Mutations in a minibinder directed at an archaeal DUF5615 domain

The site on this archaeal DUF5615 domain-containing protein poses a mixed chemical problem. Arginine and lysine side chains border a patch of aliphatic and aromatic residues, so a binder has to cover nonpolar surface while accommodating the positive charge around it. All structures and binding outcomes described here are computed predictions, and none comes from an experiment.

Target sequence: MILADENIHYSLIKELRRLGFIVFAIIDTELRGISDIELIELANKRSMIILTRDRDFLKKAIRRKVKTGLIYIAIAITKDNYREIAGLISRHLNRARNNLMIVYRDYVEIISLK

Starting binder, 77 residues: MSIQEEIDRLLVDVDRYVAEDANTLAEAEEGDEEHMQRWARLLARAGEEEKDALDAALDRINALFKKKIEELERQQQ

This is the structural model for those sequences.
């Protein structure tokens, strides 16, 4: 299960769902404006991997609070690339568990959350 | 070269790129991506002793490219 931050482009959310993933999207809820810490608490409680474009999650004090997994998208999400981004996430999602996965144009990088 | 020396060099390179090479929105966005990739590779290799410096470097990279992109957006209407 993926927890998508409110700043994730909705086309990416729809494509991940089309590929068969359960995506809990903040933009679909009354939780808009949720803090980074509250988002992490929700993800940890519900066993969801966080999907974000917010660089604050990459700072050690914040990323170490994530117990499930963290996906950071390092490139802009556009109408021309969201399918490719979703494909990368789909192929590598199991590697993001308990890790930081950084998503680039055509590859991912897996880094310890510690 | 040590990881700390590589962090210091990354910051020098960001400063120079923003000042001299980021003259269009495309160049600024490309530079932001490129320097973030270097930052991430350093994070993957870093020991505990370098992580505070990497956090500080991330803040500086983000601030410099955000400011440059906003400046270029105002110019390019």
């Amino acid at each position: 299960m993926i927890l998508a931050d409110e700043n994730i482009h909705y086309s990416l959310i729809k494509e991940l769902r089309r590929l068969g993933f359960i995506v809990f999207a903040i933009i679909d809820t009354e939780l808009r404006g949720i803090s980074d810490i509250e988002l992490i608490e929700l993800a940890n409680k519900r066993s969801m991997i966080i999907l974000t474009r917010d660089r604050d999650f990459l700072k050690k004090a914040i990323r170490r609070k994530v117990k499930t997994g963290l996906i950071y998208i390092a490139i802009a999400i556009t109408k021309d690339n969201y399918r490719e981004i979703a494909g990368l996430i789909s192929r590598h999602l199991n590697r993001a568990r308990n890790n930081l996965m950084i998503v680039y144009r055509d590859y991912v990088e897996i880094i310890s959350l510690k | 070269m040590s990881i700390q020396e590589e962090i210091d060099r990354l910051l020098v390179d960001v400063d120079r790129y923003v000042a001299e090479d980021a003259n269009t929105l495309a160049e600024a966005e490309e530079g932001d991506e490129e320097h973030m990739q270097r930052w991430a590779r350093l994070l993957a290799r870093a020991g505990e002793e370098e992580k505070d410096a990497l956090d500080a470097a991330l803040d500086r990279i983000n601030a410099l490219f955000k400011k440059k992109i906003e400046e270029l957006e105002r110019q390019q209407q």

The binder engages the site through its second and third helices. Helix 2 reaches target Arg55, Leu58, Ile75, Tyr104, Tyr107 and Ile111, while helix 3 presents acidic side chains to target Lys59, Lys60 and Arg64. At each step, mutations are made in the binder and compared with the reference, the best design up to that point, which is initially the starting sequence.

Step 1. Glu33Tyr/Glu48Tyr has a strongly negative predicted effect. In helix 2, Tyr33 extends the glutamate's contact with target Ile75 to Ala74, Tyr104 and Arg105, hydrogen-bonding to the Arg105 backbone. In helix 3, Tyr48 gives up salt bridges to target Lys60 and Arg64 and finds no lasting partner. The lost charge pairing plausibly outweighs the added aromatic contact, and the starting design remains the reference.

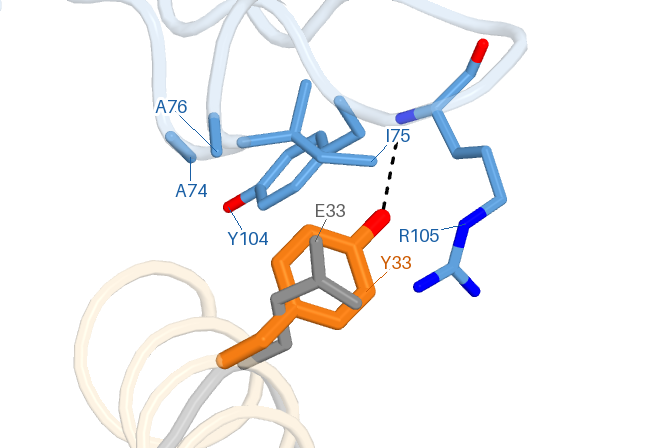
Glu33Tyr near target Ala74, Ile75, Tyr104 and Arg105, with the old side chain in gray, the new one in orange and target residues in blue. Each close-up shows one of several predicted models, with close polar atoms joined by dashes; the description keeps to bonds found in a majority of the models.

Step 2. For Glu29Arg/Met36Phe the predicted effect is positive, and both mutations enter the reference. Position 29 in helix 2 makes no sustained target contact with either residue. Met36 lies against target Arg55, whereas Phe36 also reaches Leu58, Tyr72, Ala74 and Ile102; binder Asp55 additionally settles against target Lys60. A flat, nonpolar ring filling this largely hydrophobic pocket is the likely explanation, although a contribution from Arg29 cannot be excluded.

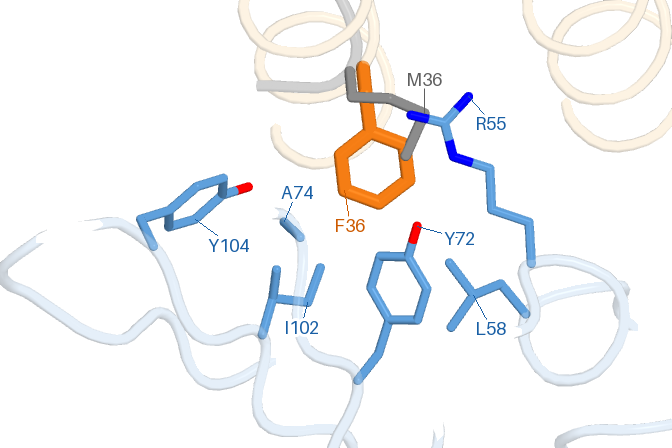
Met36Phe among target Arg55, Leu58, Tyr72, Ala74 and Ile102.

Step 3. Asp55Glu/Asn62Lys produces a large negative predicted effect, and the binder can no longer be placed reliably. In the reference, binder Asp55 rests against target Lys59 and Lys60 and hydrogen-bonds to the Lys60 backbone, while Asn62, further along helix 3, grazes target Arg55. An extra methylene may spoil the backbone hydrogen bond, and Lys62 would bring positive charge toward an arginine. Neither mutation is kept.

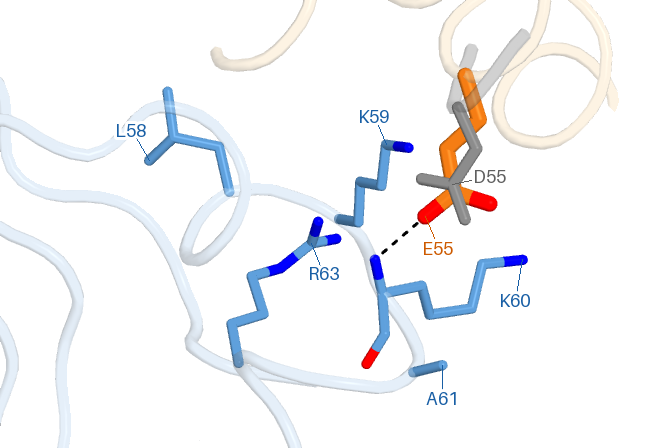
Asp55Glu beside target Leu58, Lys59, Lys60 and Arg63.

Step 4. With Arg41His/Ala44Lys, the predicted effect is positive, and this variant becomes the reference. Both positions lie in helix 2. Arg41 has only marginal contact with target Tyr107 and Glu109, and His41 only with Glu109. Lys44 lies against target Ile111, as the alanine does. Its longer aliphatic stem might cover the isoleucine better, but the contacts do not account for the gain.

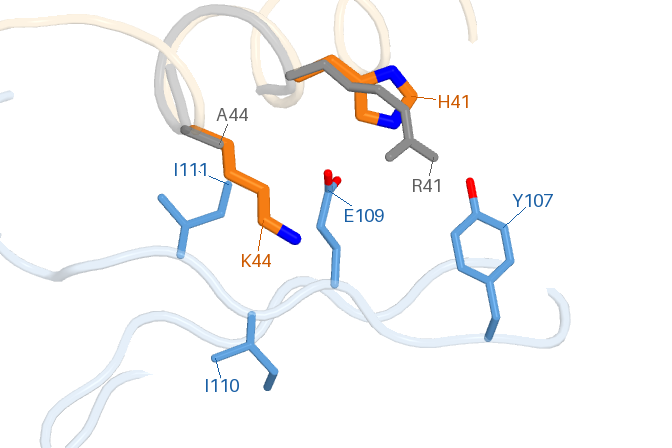
Arg41His and Ala44Lys near target Tyr107, Glu109 and Ile111.

Step 5. The predicted effect of Ala40Tyr/Asn62Trp is strongly negative, with no dependable model of the complex. Ala40 in helix 2 sits lightly against target Ile102, Tyr104, Glu109 and Ile111, and Asn62 hydrogen-bonds to target Arg55 in the current reference. Tyrosine may be too large for the first space, and tryptophan lacks the amide oxygen that can accept a bond from arginine. The reference stands.

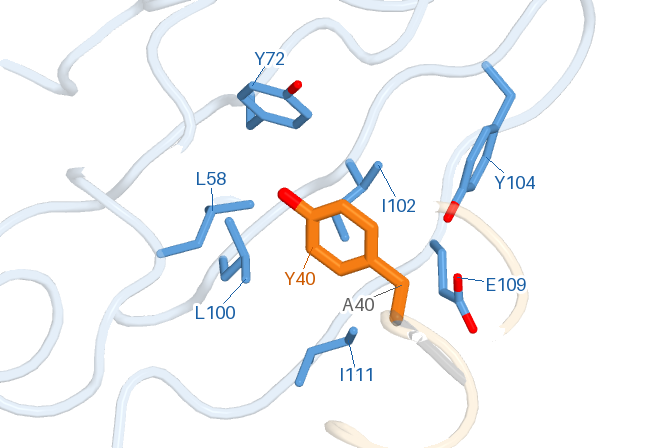
Ala40Tyr, laid onto the earlier design's pose, near target Ile102, Tyr104, Glu109 and Ile111.

Step 6. Asp32Lys/Gln37Asn is also strongly negative in its predicted effect, leaving the binding mode uncertain, and is discarded. In helix 2 of the reference, Asp32 forms a salt bridge with target Arg55, and Gln37 lies against target Tyr104 while hydrogen-bonding to Tyr107. Lysine would turn the attraction into repulsion, and the shorter asparagine may fall short of the tyrosines.

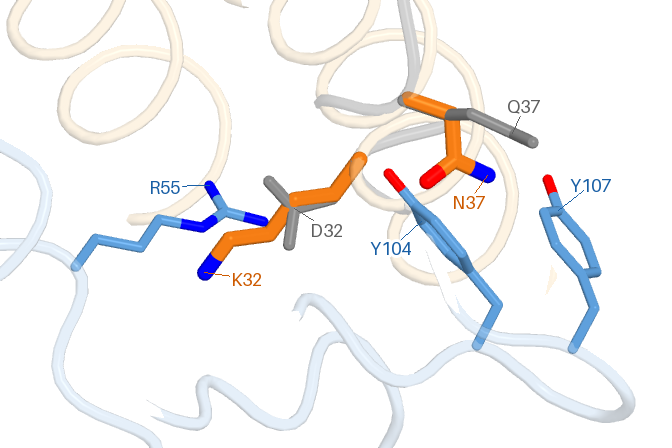
Asp32Lys and Gln37Asn, laid onto the earlier design's pose, with target Arg55, Tyr104 and Tyr107.

Step 7. Phe36Tyr/Asp52Leu gives a sharply negative predicted effect and no trustworthy placement of the binder. Tyrosine would add a hydroxyl to the mostly nonpolar pocket occupied by Phe36, while leucine removes the helix 3 carboxylate that pairs with target Lys60. Either change could be responsible, and both are dropped.

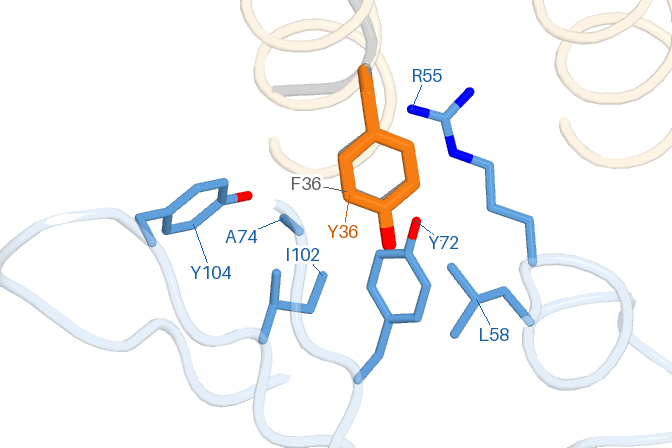
Phe36Tyr, laid onto the earlier design's pose, among target Arg55, Leu58, Tyr72, Ala74 and Ile102.

Step 8. For Ala40Leu/Leu58Val, the predicted effect is large and negative. Leu40 presses against target Ile102 and Tyr104, which alanine only skims, and position 58 of binder helix 3 trades target Arg55 for Lys59. The binder shifts, forming salt bridges from Glu33 to target Arg55 and from Lys44 to target Glu109, and a hydrogen bond from Gln37 to the target Ala74 backbone. However, Phe36 loses target Ala74 and Ile102, and Gln37 loses Tyr104. Bulk at position 40 may lever the ring partly out of its pocket. The reference is retained.

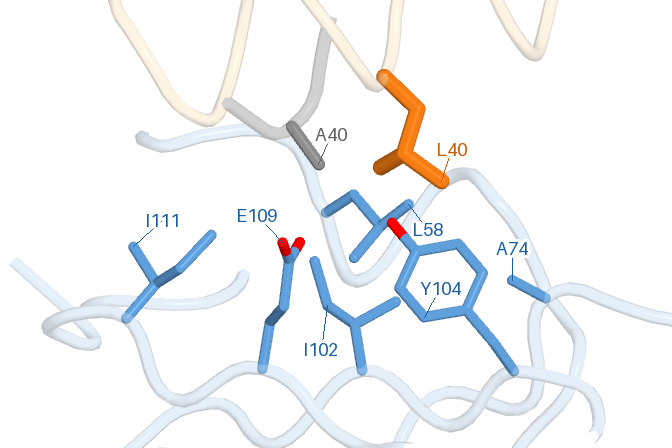
Ala40Leu near target Ala74, Ile102, Tyr104 and Ile111.

Step 9. Glu48Ile/Lys51Tyr has a negative predicted effect. In helix 3, Tyr51 removes a positive charge from the vicinity of target Arg63 and Arg64, rests against Lys60 and Lys114, and preserves the lysine's hydrogen bond to the Lys114 backbone. Ile48, however, forfeits the salt bridges to target Lys60 and Arg64, and the bond from Asn62 to target Arg55 disappears. As in step 1, losing the carboxylate seems the likeliest cost, and the pair is set aside.

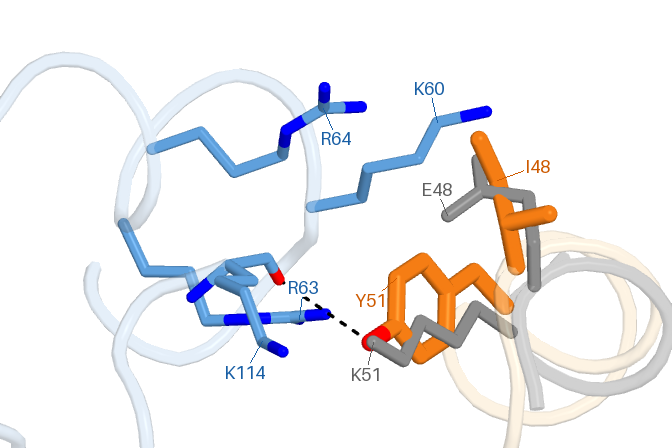
Glu48Ile and Lys51Tyr beside target Lys60, Arg63, Arg64 and Lys114.

Step 10. A negative predicted effect follows from Phe36Glu/Gln37Phe, so the reference is unchanged. Glu36 forms a salt bridge with target Arg55 and a hydrogen bond with Tyr72, but abandons Leu58, Ala74 and Ile102. Phe37 lies against target Tyr104 and Tyr107 without the glutamine's hydrogen bond. Elsewhere, Lys44 pairs with target Glu109, and binder Leu58 meets target Leu58. These additions apparently do not repay the loss of nonpolar burial and of the bond to Tyr107.

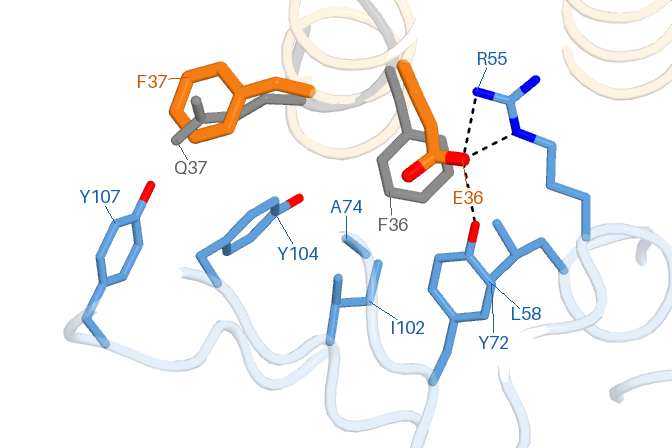
Phe36Glu and Gln37Phe with target Arg55, Tyr72, Ile102, Tyr104 and Tyr107.

Step 11. Lys44Met/Lys51Arg is negative in its predicted effect and is not adopted. Met44 maintains contact with target Ile111. Arg51 keeps the hydrogen bond to the target Lys114 backbone and adds contact with Lys60, but still holds positive charge near Arg63 and Arg64. Asn62 again loses its bond to target Arg55. These modest changes leave the cause of the decline unclear.

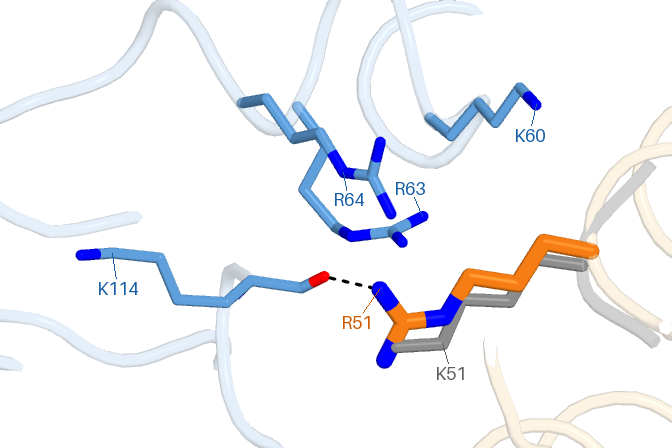
Lys51Arg near target Lys60, Arg63, Arg64 and Lys114.

Step 12. The predicted effect of Asp32Thr/Glu33Trp is strongly negative, and no convincing complex emerges. In the reference, Asp32 pairs with target Arg55, while Glu33 lies against target Ile75 and pairs with Arg105. The mutations remove both charges and introduce a bulky indole beside the target's loops, any of which could unsettle this part of helix 2. The variant is rejected.

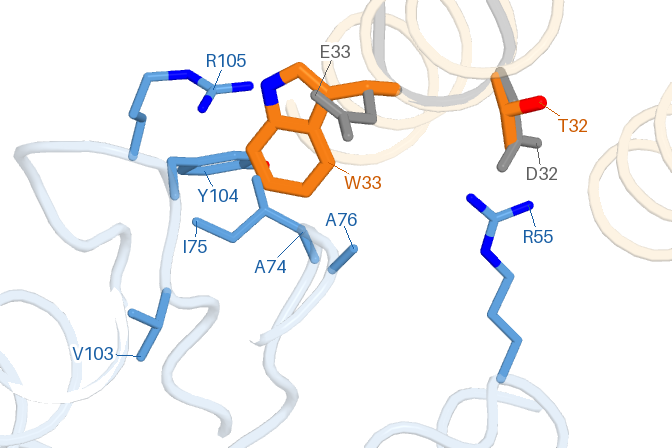
Asp32Thr and Glu33Trp, laid onto the earlier design's pose, with target Arg55, Ile75 and Arg105.

Step 13. Glu48Ser/Asp59Lys brings a large negative predicted effect, with the binder's position unresolved. Serine cannot reproduce the salt bridges to target Lys60 and Arg64. Binder Asp59 lies against target Lys59 and pairs with its charge, so a lysine here would face another lysine. Helix 3 probably loses much of its electrostatic complementarity, and neither mutation is carried forward.

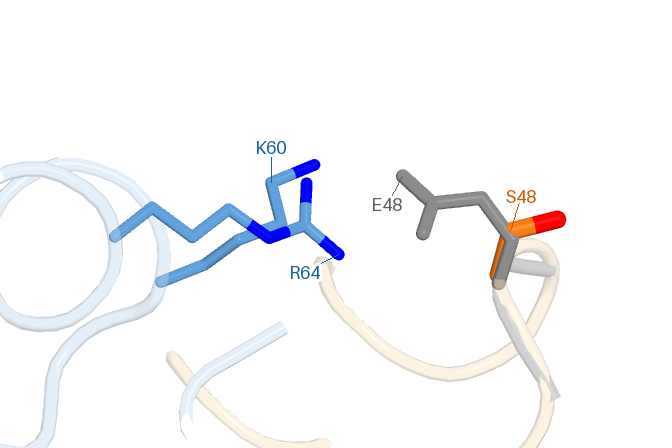
Glu48Ser, laid onto the earlier design's pose, beside target Lys60 and Arg64.

Step 14. With Asp32Glu/Asp59Trp, the predicted effect is again strongly negative, and the model offers no reliable arrangement. Glu32 conserves the charge facing target Arg55 but lengthens the side chain, whereas Trp59 eliminates the salt bridge to target Lys59. The latter is the more drastic change, although sensitivity to length at position 32 remains possible. Both aspartates stay in the reference.

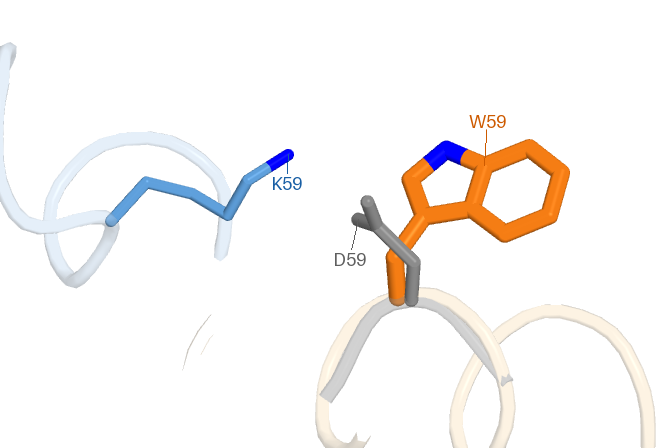
Asp59Trp, laid onto the earlier design's pose, beside target Lys59.

Step 15. Lys44Arg/Asp55Glu has a severely negative predicted effect and yields no secure placement, so the reference holds. Both mutations conserve charge, but one brings a broad guanidinium group toward target Ile111 and the other lengthens the side chain bonded to the target Lys60 backbone. The similar outcome of step 3, which shares Asp55Glu, suggests that this hydrogen bond needs the shorter acid.

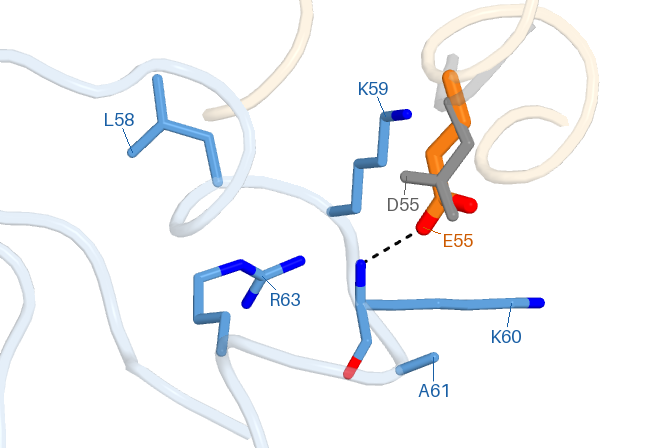
Asp55Glu next to target Lys59, Lys60, Ala61 and Arg63.

Step 16. For Glu33Gln/Ile61Leu the predicted effect is essentially neutral, and the reference is kept. Gln33 loses the salt bridge to target Arg105 and only brushes Ala74 and Ile75. In helix 3, Leu61 remains at the fringe of target Arg55, like the isoleucine. The charge at position 33 therefore appears dispensable, unless the leucine compensates for it.

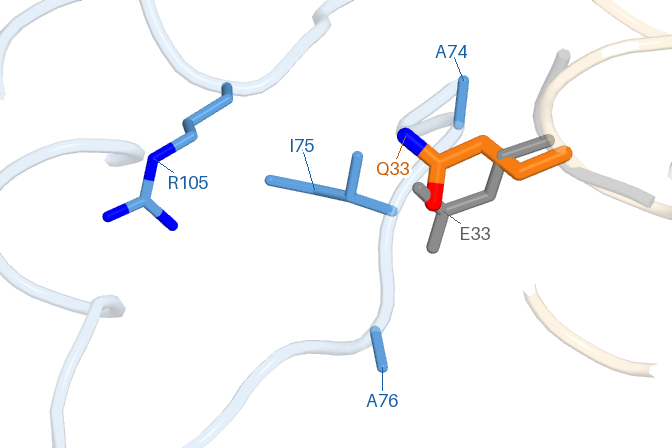
Glu33Gln near target Ala74, Ile75, Ala76 and Arg105.

Step 17. Phe36Val/Lys44Glu has a strongly negative predicted effect and is not retained. Of the phenylalanine's partners, Val36 keeps only target Arg55. Glu44 still lies against target Ile111 but places negative charge near Glu109. Binder Leu58 gains contact with target Leu58, while Asn62 loses its bond to target Arg55. An underfilled pocket and charge repulsion are both plausible causes.

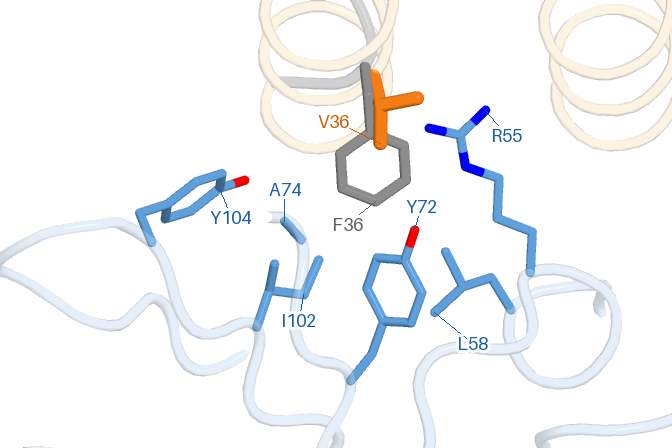
Phe36Val among target Arg55, Leu58, Tyr72, Ala74 and Ile102.

The best design overall is the reference established in step 4, which carries Glu29Arg/Met36Phe/Arg41His/Ala44Lys. Its predicted binding is far better than that of the starting design, and its interface is modelled with confidence.

Final binder sequence: MSIQEEIDRLLVDVDRYVAEDANTLAEAREGDEEHFQRWAHLLKRAGEEEKDALDAALDRINALFKKKIEELERQQQ

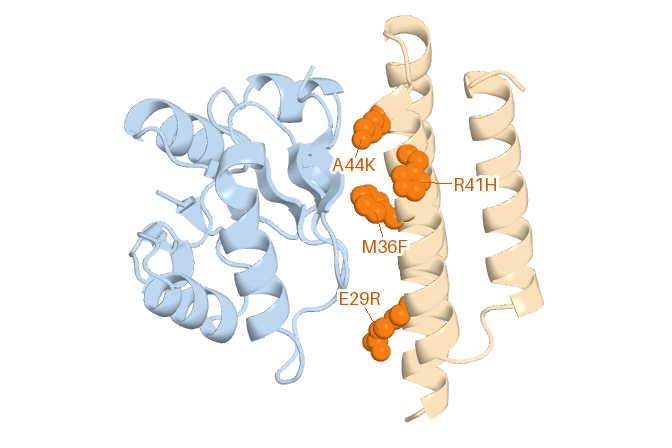
The final complex, with the target in pale blue, the binder in pale orange and side chains that differ from the start as orange spheres.

Because the mutations come in pairs, the preferences of individual positions are inferences. On helix 2, the predictions favor phenylalanine at position 36, filling the pocket formed by target Arg55, Leu58, Tyr72, Ala74 and Ile102, with a small alanine nearby at 40. They also favor Gln37 against the target's Tyr104 and Tyr107, and Lys44 over target Ile111. Binder Trp39, Leu43 and Leu58 supply further nonpolar contact, though the first two are untested.

Around this core, the predictions favor carboxylates matched to the target's basic residues: Asp32 to Arg55, Glu48 to Lys60 and Arg64, Asp52 to Lys60, and Asp59 to Lys59. A short aspartate suits binder position 55, at the target Lys60 backbone, and asparagine suits position 62, beside target Arg55. Positions 33 and 61 appear to tolerate conservative changes. The changes to avoid, on this computed evidence, are removing or reversing the matched charges, lengthening Asp55, crowding position 40, and making position 36 smaller or more polar.